Client: The target is small ribosomal subunit protein eS24 from the TACK group: MELELVSRRENSLLKRDELVFRVRFRGGTPSRRELREMIARHLGKSPANIFIRRISTEYGKEEALVFVMAYHSRAMALMMEPKHIIRKNEGAEGVAS

The starting nanobody, numbered sequentially, is: QVQLVESGGGLAQAGGSLRLSCAASGRISNIFSMAWFRQPPGKEREFVAAGRWISGRTYYADSVKGRFTISRDNAKNTVYLQMNSLKPEDTAVYYCAATSLIGSFEPEKFSYWGQGTQVTVSS

Predicted structure:
């Protein structure tokens, strides 16, 4: 699995980086959990601060675009990130249910 | 696309210091890492130091650890290599390089290269 940074925008108001990655893979599309953990490692951040908003695949290709919000802190992420995105990235652990 | 321009090379005495600069311009928003490589006379290009743009984490070849420091100025889109305690074996052409790929610091992973700057260290 190969990862490439396609674009980065620093949002100082929301204390986050807004990132787009391209991932190239063999077999099935990597899981949201796998991507979240790998991206967090490469950014030097806790996975708890990384939220994948969208994974966009192109039919017939073994690549995807991954749209990521990387927060400076978990508190900021929980305040700003939509609940359904938190749930998709963390399930019950990420949202006190 | 991305242009890299090195400067600051020259002649130094053993034990001396030099500071190299690499200014990046163009479409730089997708650069993930910048690195310094060097090519000693008669040898292949080798890794010297690298920095991850977002995390700020730095990496060094064993031969330069403790002597060389990579740093950056985000406002100027410039990366520096401070070279202290220079040795004659540090003599090489030094290249700045940049990549959007995440991974190891192999030369073939870098898409953008500067022209190089000569560093010569006399004994």
């Amino acid at each position: 699995m190969e990862l490439e940074l396609v674009s980065r925008r620093e949002n100082s108001l929301l204390k986050r980086d807004e990132l787009v990655f391209r991932v190239r893979f063999r077999g099935g599309t990597p899981s949201r959990r796998e991507l979240r953990e790998m991206i967090a490692r490469h950014l030097g951040k806790s996975p708890a601060n990384i939220f994948i908003r969208r994974i966009s695949t192109e039919y017939g290709k073994e690549e995807a675009l991954v749209f990521v919000m990387a927060y400076h802190s978990r508190a900021m992420a929980l305040m700003m990130e939509p609940k359904h995105i938190i749930r998709k990235n963390e399930g019950a652990e990420g949202v006190a249910s | 696309q991305v242009q890299l321009v090195e400067s600051g090379g020259g002649l130094a005495q053993a034990g001396g210091s030099l500071r190299l600069s690499c200014a990046a311009s163009g479409r730089i928003s997708n650069i993930f890492s910048m690195a310094w490589f060097r090519q000693p006379p008669g040898k292949e290009r080798e890794f010297v130091a690298a920095g991850r743009w977002i995390s700020g984490r730095t990496y060094y070849a064993d031969s330069v650890k403790g002597r060389f420091t990579i740093s950056r100025d985000n406002a100027k889109n410039t990366v520096y290599l401070q070279m202290n305690s220079l040795k004659p074996e540090d003599t090489a052409v030094y290249y700045c390089a940049a990549t959007s790929l995440i991974g190891s610091f192999e030369p073939e992973k870098f898409s953008y290269w500067g022209q190089g700057t000569q560093v010569t260290v006399s004994s």

Consultant: Every structure and effect discussed here is a computer prediction, not a measurement.

Client: Does Leu101Gly strengthen the nanobody's binding?

Consultant: No, predicted binding gets far weaker. Leu101, in CDR3, rests against Glu2 and Glu4 on a target strand, and with glycine no reliable complex emerges. Losing the side chain probably removes that packing and loosens the loop.

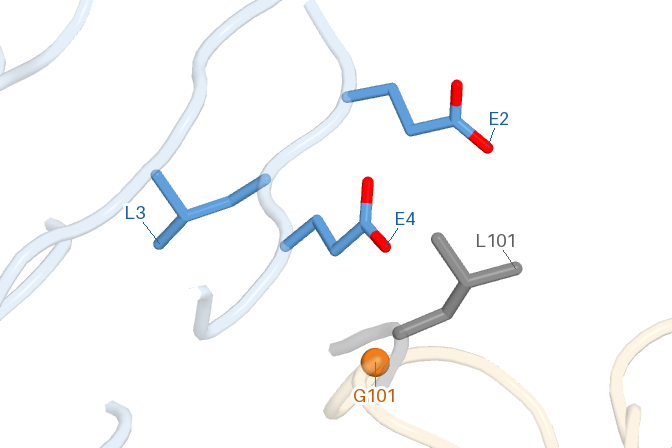
Leu101Gly is overlaid on the earlier pose near target Glu2, Leu3 and Glu4, with the old side chain gray, the new residue orange and the target blue. The close-ups each come from a single predicted structure, whose polar contacts are dashed; the text counts only contacts that most of the models share.

Client: How would you rate Ile54Thr for affinity?

Consultant: Strongly negative, most likely. Ile54, in CDR2, lies against target Arg8 and Leu43, while the threonine variant has no dependable pose. A smaller, polar side chain may cover this partly greasy patch poorly.

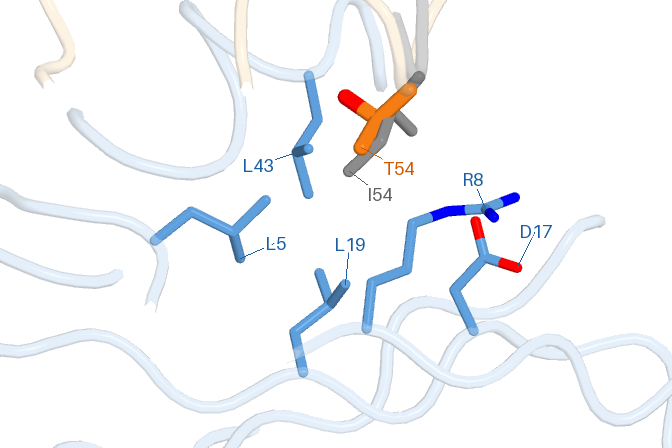
Ile54Thr is shown with target Arg8, Leu19 and Leu43.

Client: True or false: with Ser100Tyr and Leu101His, it no longer binds as well as the baseline.

Consultant: True, it is predicted to bind far less well. Ser100 hydrogen-bonds to target Glu4 and pairs backbone to backbone with Leu5, next to Leu101's packing. The variant cannot be placed confidently. Two rings may crowd the strand, though either could be responsible.

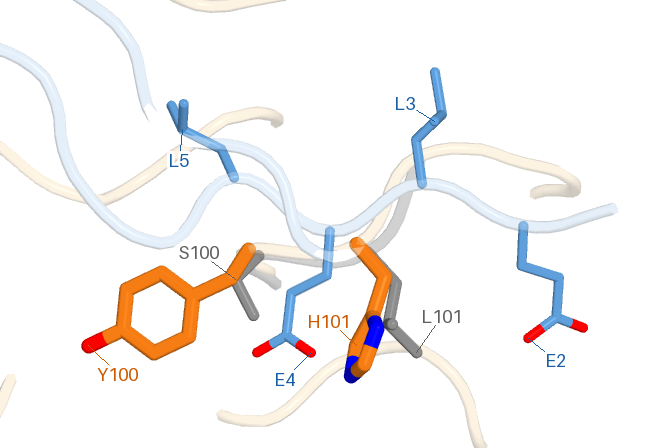
Ser100Tyr and Leu101His appear beside target Glu2 through Leu5.

Client: Does Ile102Phe improve binding?

Consultant: No, modelled binding drops sharply. Ile102 makes a backbone hydrogen bond with target Leu3 and nestles among Leu3, Phe21 and His42, between strands and helix. Phenylalanine yields no trustworthy pose, suggesting that its ring is too bulky there.

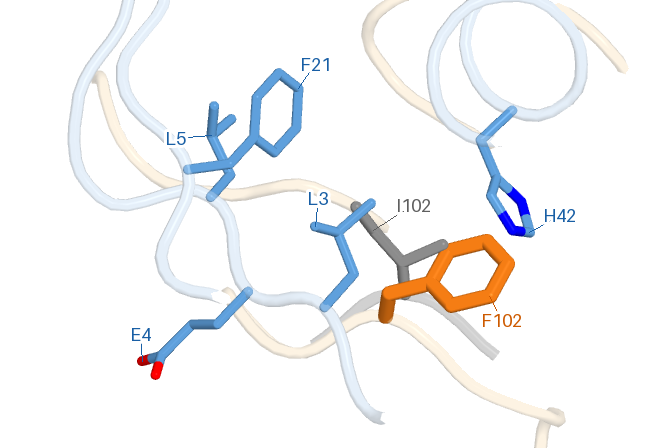
Ile102Phe is overlaid on the earlier pose near target Leu3, Phe21 and His42.

Client: Is the next step, Ile54Leu with Ile102Val, positive, negative or null?

Consultant: Null, most likely, so the baseline stays. Leu54 keeps target Arg8 and Leu43 and adds Leu19. Val102 retains the backbone bond and the packing on Leu3 and His42, but loses Phe21. Both mutations may be harmless, or their effects may cancel.

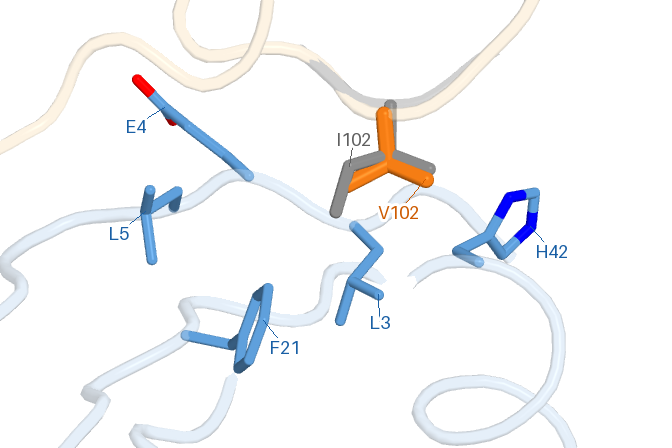
Ile102Val is shown with target Leu3, Phe21 and His42.

Client: True or false: Ile102Tyr falls short of the baseline.

Consultant: True, by a wide margin in the prediction. Isoleucine's fit against target Leu3, Phe21 and His42 gives way to an uncertain pose. As with phenylalanine, the pocket seems too tight for a ring.

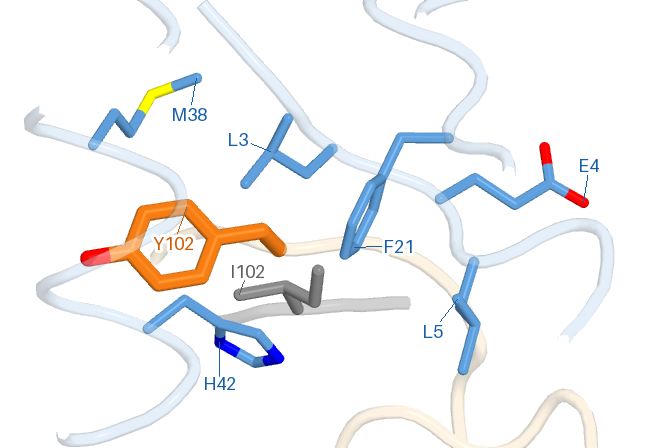
Ile102Tyr appears among target Leu3, Phe21, Met38 and His42.

Client: Do Ser29Trp, Ile54Glu and Ile102Leu together strengthen binding?

Consultant: No, computed binding is much weaker, with no credible pose. Ser29, in CDR1, only grazes target Leu5, Ser7 and Arg8, whereas both isoleucines provide packing. Putting a charge at 54 is a plausible culprit, but the added bulk at 29 or different branching at 102 could also matter.

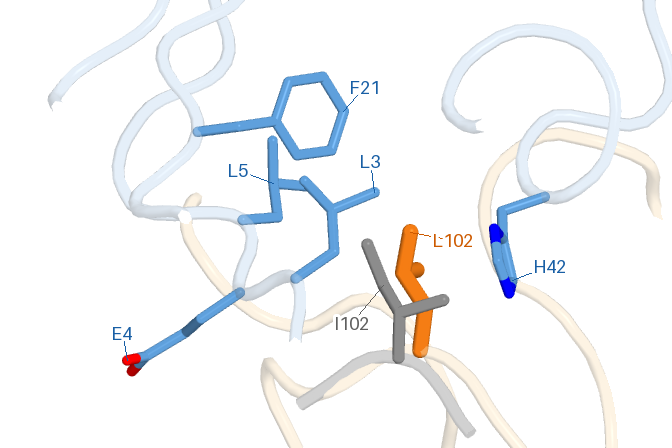
Ile102Leu is shown with target Leu3, Phe21 and His42.

Client: Rate Leu101Val plus Ile102Lys.

Consultant: Very negative, most likely. The original pair packs along target Glu2 to Glu4 and into the pocket beside it, and the new pair finds no convincing placement. Burying lysine's charge could be costly, although valine is not tested separately.

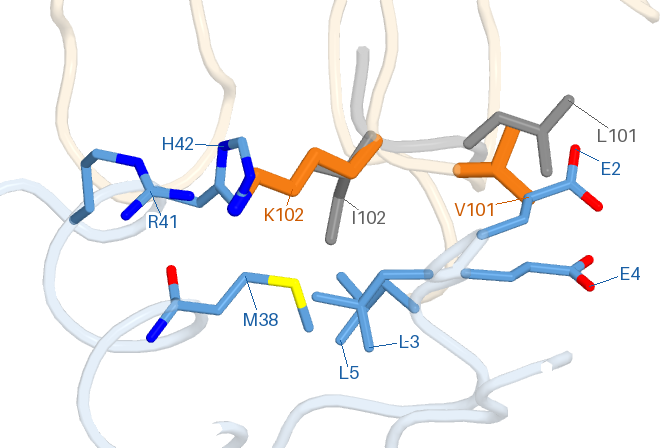
Leu101Val and Ile102Lys are overlaid on the earlier pose near target Glu2, Leu3, Glu4 and His42.

Client: True or false: Ser29Asp leaves binding below the baseline.

Consultant: False; it is predicted to bind better and becomes the baseline. Where serine makes only glancing contact, Asp29 leans on target Ser7 and forms a backbone hydrogen bond with Arg8. Its negative charge may suit that arginine's surroundings, though no salt bridge appears. The gain comes despite binder Arg72 approaching the like-charged Arg8 and Leu101 slipping off target Glu2.

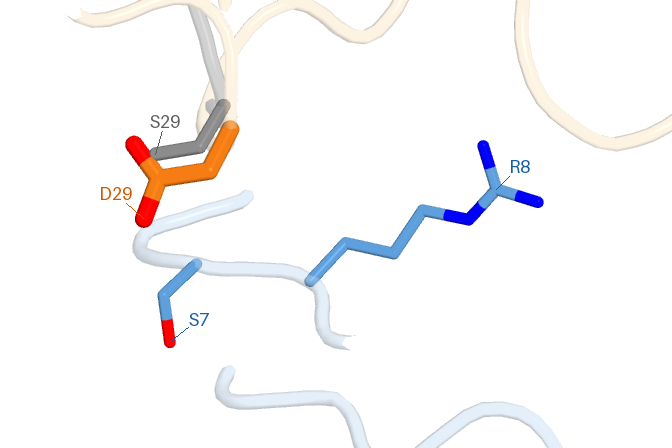
Ser29Asp appears beside target Ser7 and Arg8.

Client: Does Ile54Gln tighten binding?

Consultant: No, it is expected to weaken greatly. Isoleucine's packing on target Arg8 and Leu43 is replaced by no well-defined complex. Glutamine has ample length, so together with threonine it points to a need for hydrophobic character.

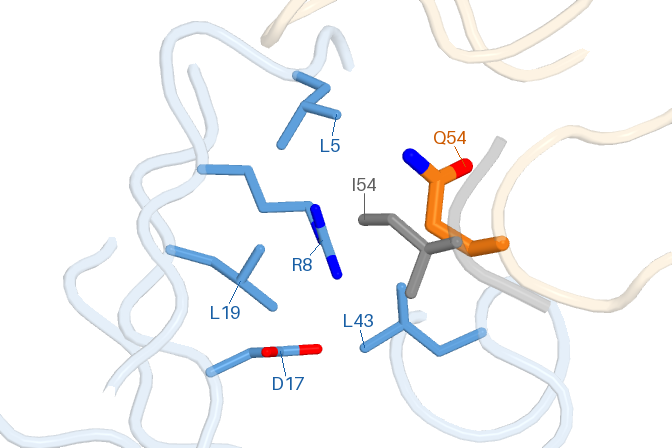
Ile54Gln is shown with target Arg8, Leu19 and Leu43.

Client: How does Arg52Glu rate?

Consultant: Positive, most likely, and it joins the baseline. Both side chains merely brush target His42 from CDR2, but binder Arg57 now hydrogen-bonds to the backbone of target Arg41 and His42. The effect looks indirect: reversing a nearby positive charge may help Arg57 settle against the helix.

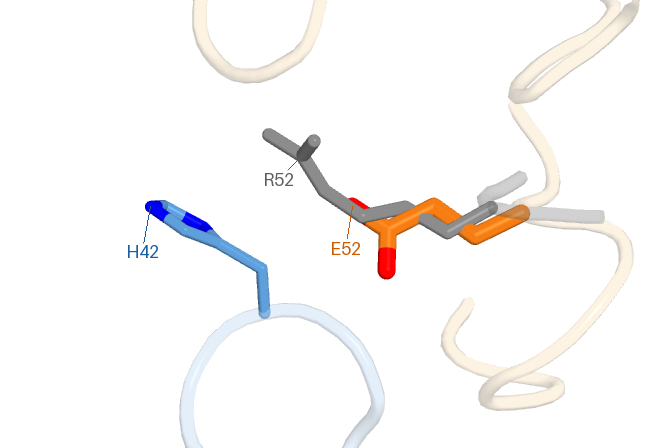
Arg52Glu appears near target His42.

Client: True or false: Arg27Ser, Ser100Glu and Ile102Arg together bind less well than the baseline.

Consultant: True, far less well as modelled, and no pose is reliable. Arg27, in CDR1, hydrogen-bonds to the backbone of target Val6, which serine may be too short to reach. Glu100 could repel target Glu4, and Arg102 brings charge to a largely nonpolar pocket. Their effects cannot be separated.

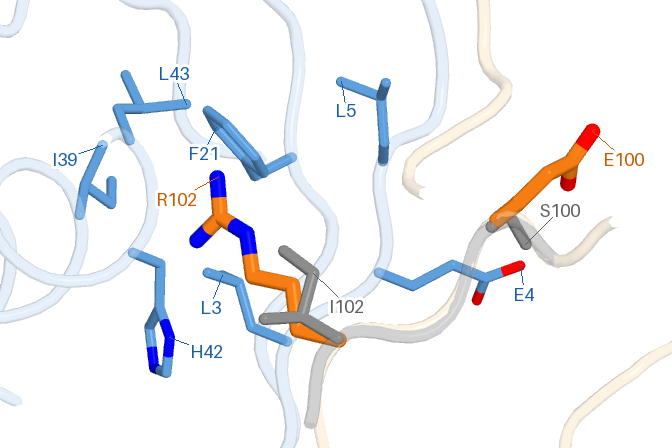
Ser100Glu and Ile102Arg are overlaid on the earlier pose near target Leu3, Glu4, Phe21 and His42.

Client: Does Leu101Ile with Ile102Val strengthen binding?

Consultant: Yes, predicted binding strengthens, and both mutations carry forward. Leu101 touches only target Glu4 in the baseline, whereas Ile101 also reaches Glu2. Val102 preserves the backbone bond and contacts with target Leu3, Phe21 and His42, while binder Lys109 gains a salt bridge to Glu2. Beta-branched residues favor extended backbones, which may help here, but the credit belongs to the pair.

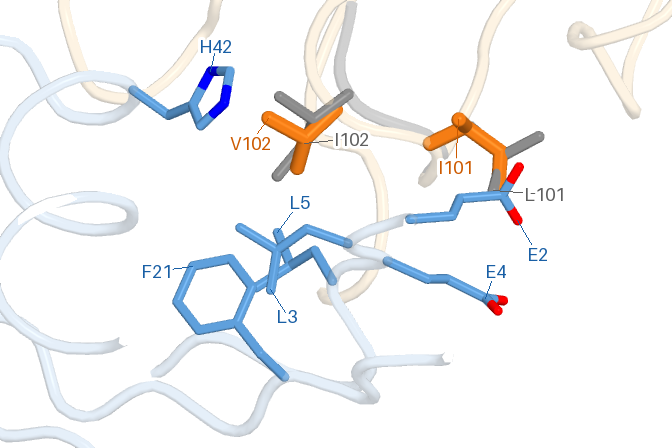
Leu101Ile and Ile102Val are shown with target Glu2, Leu3, Glu4, Phe21 and His42.

Client: Rate Asp29Tyr for affinity.

Consultant: Negative, most likely. Tyrosine keeps the contact with target Ser7 and the backbone bond to Arg8, but binder Arg27 loses its bond to target Val6. The larger, uncharged residue may shift CDR1.

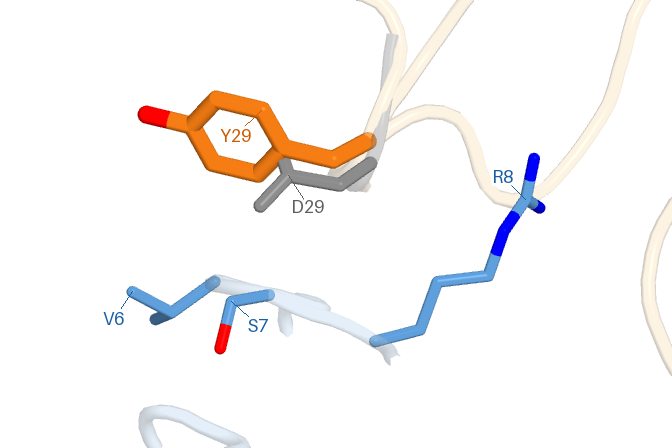
Asp29Tyr appears beside target Val6, Ser7 and Arg8.

Client: True or false: Ile28Thr, Phe32Trp and Glu106Arg leave it binding less well than the baseline.

Consultant: False; computed binding improves, and all three enter the baseline. Phe32, in CDR1, contacts target Leu5 and His42, and tryptophan extends this to Phe21 and Leu43, although binder Ile54 loses a contact with target Leu19. Positions 28 and 106 make no lasting target contact before or after. Fuller packing by the larger ring is a reasonable explanation, but this step does not isolate it.

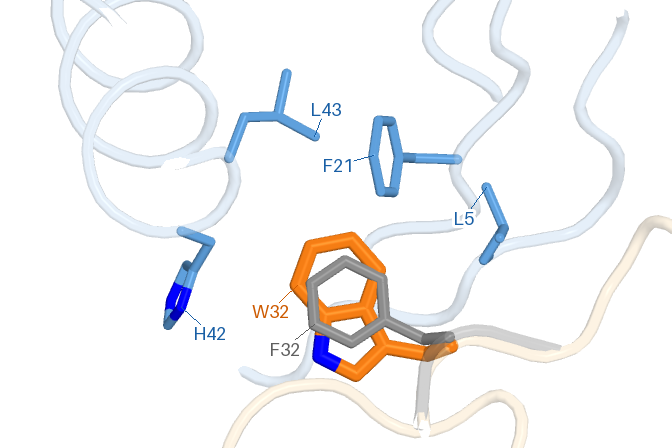
Phe32Trp is shown with target Leu5, Phe21, His42 and Leu43.

Client: Do Arg27Asp and Ser100Met make binding stronger?

Consultant: No, predicted binding becomes far weaker. Asp27 gives up arginine's bond to target Val6. Ser100 packs against target Glu4 and pairs with the Leu5 backbone, while methionine only rests on Leu5. Binder Asp29 also loses its hold on target Ser7 and Arg8, so the pair apparently unsettles both loops along the strand.

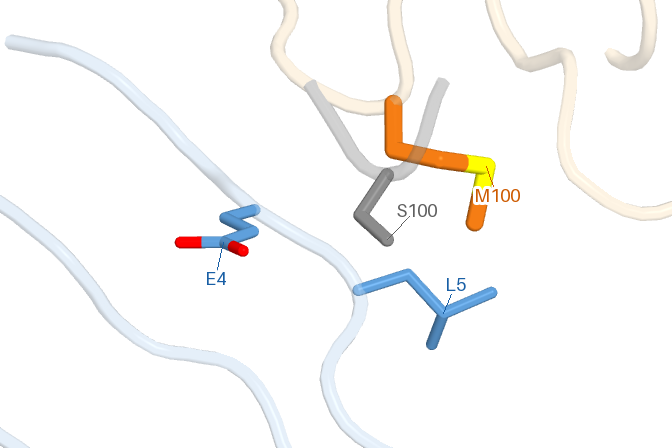
Ser100Met appears beside target Glu4 and Leu5.

Client: Are Asp29Glu and Trp32Thr together positive, negative or null?

Consultant: Strongly negative, most likely. Glu29 loses the Ser7 contact and Arg8 backbone bond, only skimming the target. Thr32 keeps target Leu5 and His42 but misses Phe21 and Leu43. Binder Asn30 gains a bond to target Val6 as Arg27 loses its own, and Ser100 leaves target Glu4. Binder Arg57 drops its His42 bond and presses against the target's like-charged Arg41. Either mutation could drive the decline.

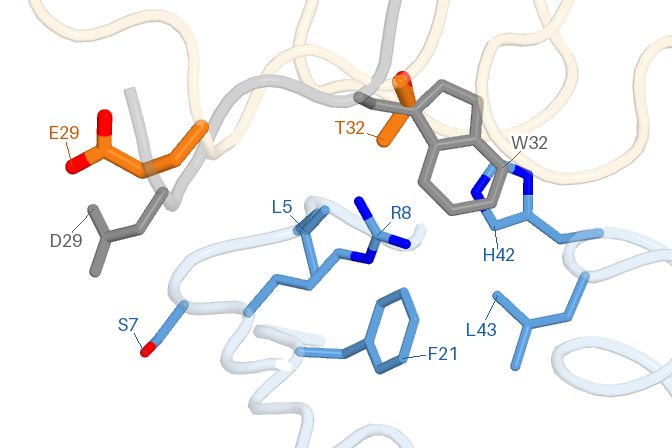
Asp29Glu and Trp32Thr are shown with target Leu5, Ser7, Arg8, Phe21, His42 and Leu43.

Client: Which design comes out best overall?

Consultant: The one carrying Ile28Thr, Ser29Asp, Phe32Trp, Arg52Glu, Leu101Ile, Ile102Val and Glu106Arg. It has a confidently modelled interface and is predicted to bind far better than the start: QVQLVESGGGLAQAGGSLRLSCAASGRTDNIWSMAWFRQPPGKEREFVAAGEWISGRTYYADSVKGRFTISRDNAKNTVYLQMNSLKPEDTAVYYCAATSIVGSFRPEKFSYWGQGTQVTVSS

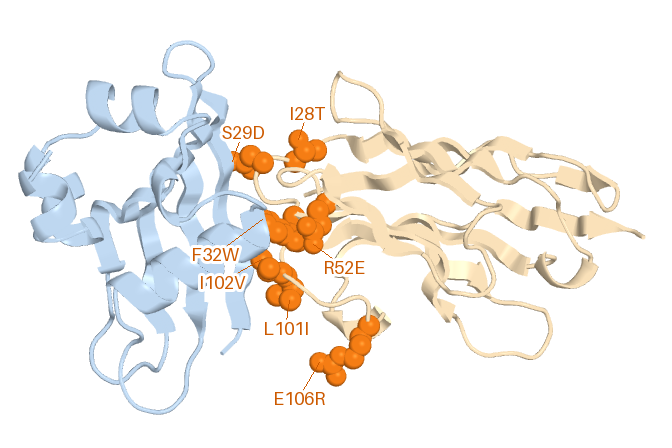
The final complex shows the target in pale blue, the binder in pale orange and the mutated side chains as orange spheres.

Client: What does this target want from a binder?

Consultant: The predictions favor backbone pairing along its strand, with binder positions 102, 100 and 29 bonding to target Leu3, Leu5 and Arg8. That goes with valine or isoleucine at 102, a small serine at 100 and aspartate at 29. Isoleucine or leucine at 101 covers target Glu2 and Glu4.

They also favor hydrophobic packing between strands and helix: a large aromatic at 32 against target Leu5, Phe21, His42 and Leu43, and isoleucine or perhaps leucine at 54. Around this, binder Arg27 and Arg57 bond to the target backbone, the latter apparently helped by Glu52, and Lys109 pairs with target Glu2.

The clearest things to avoid are rings at 102, polar residues at 54, glycine at 101 and tyrosine in place of Asp29. Charges at 102, larger residues at 100, shrinking 32 and replacing Arg27 also look unfavorable, though those appear only alongside other mutations.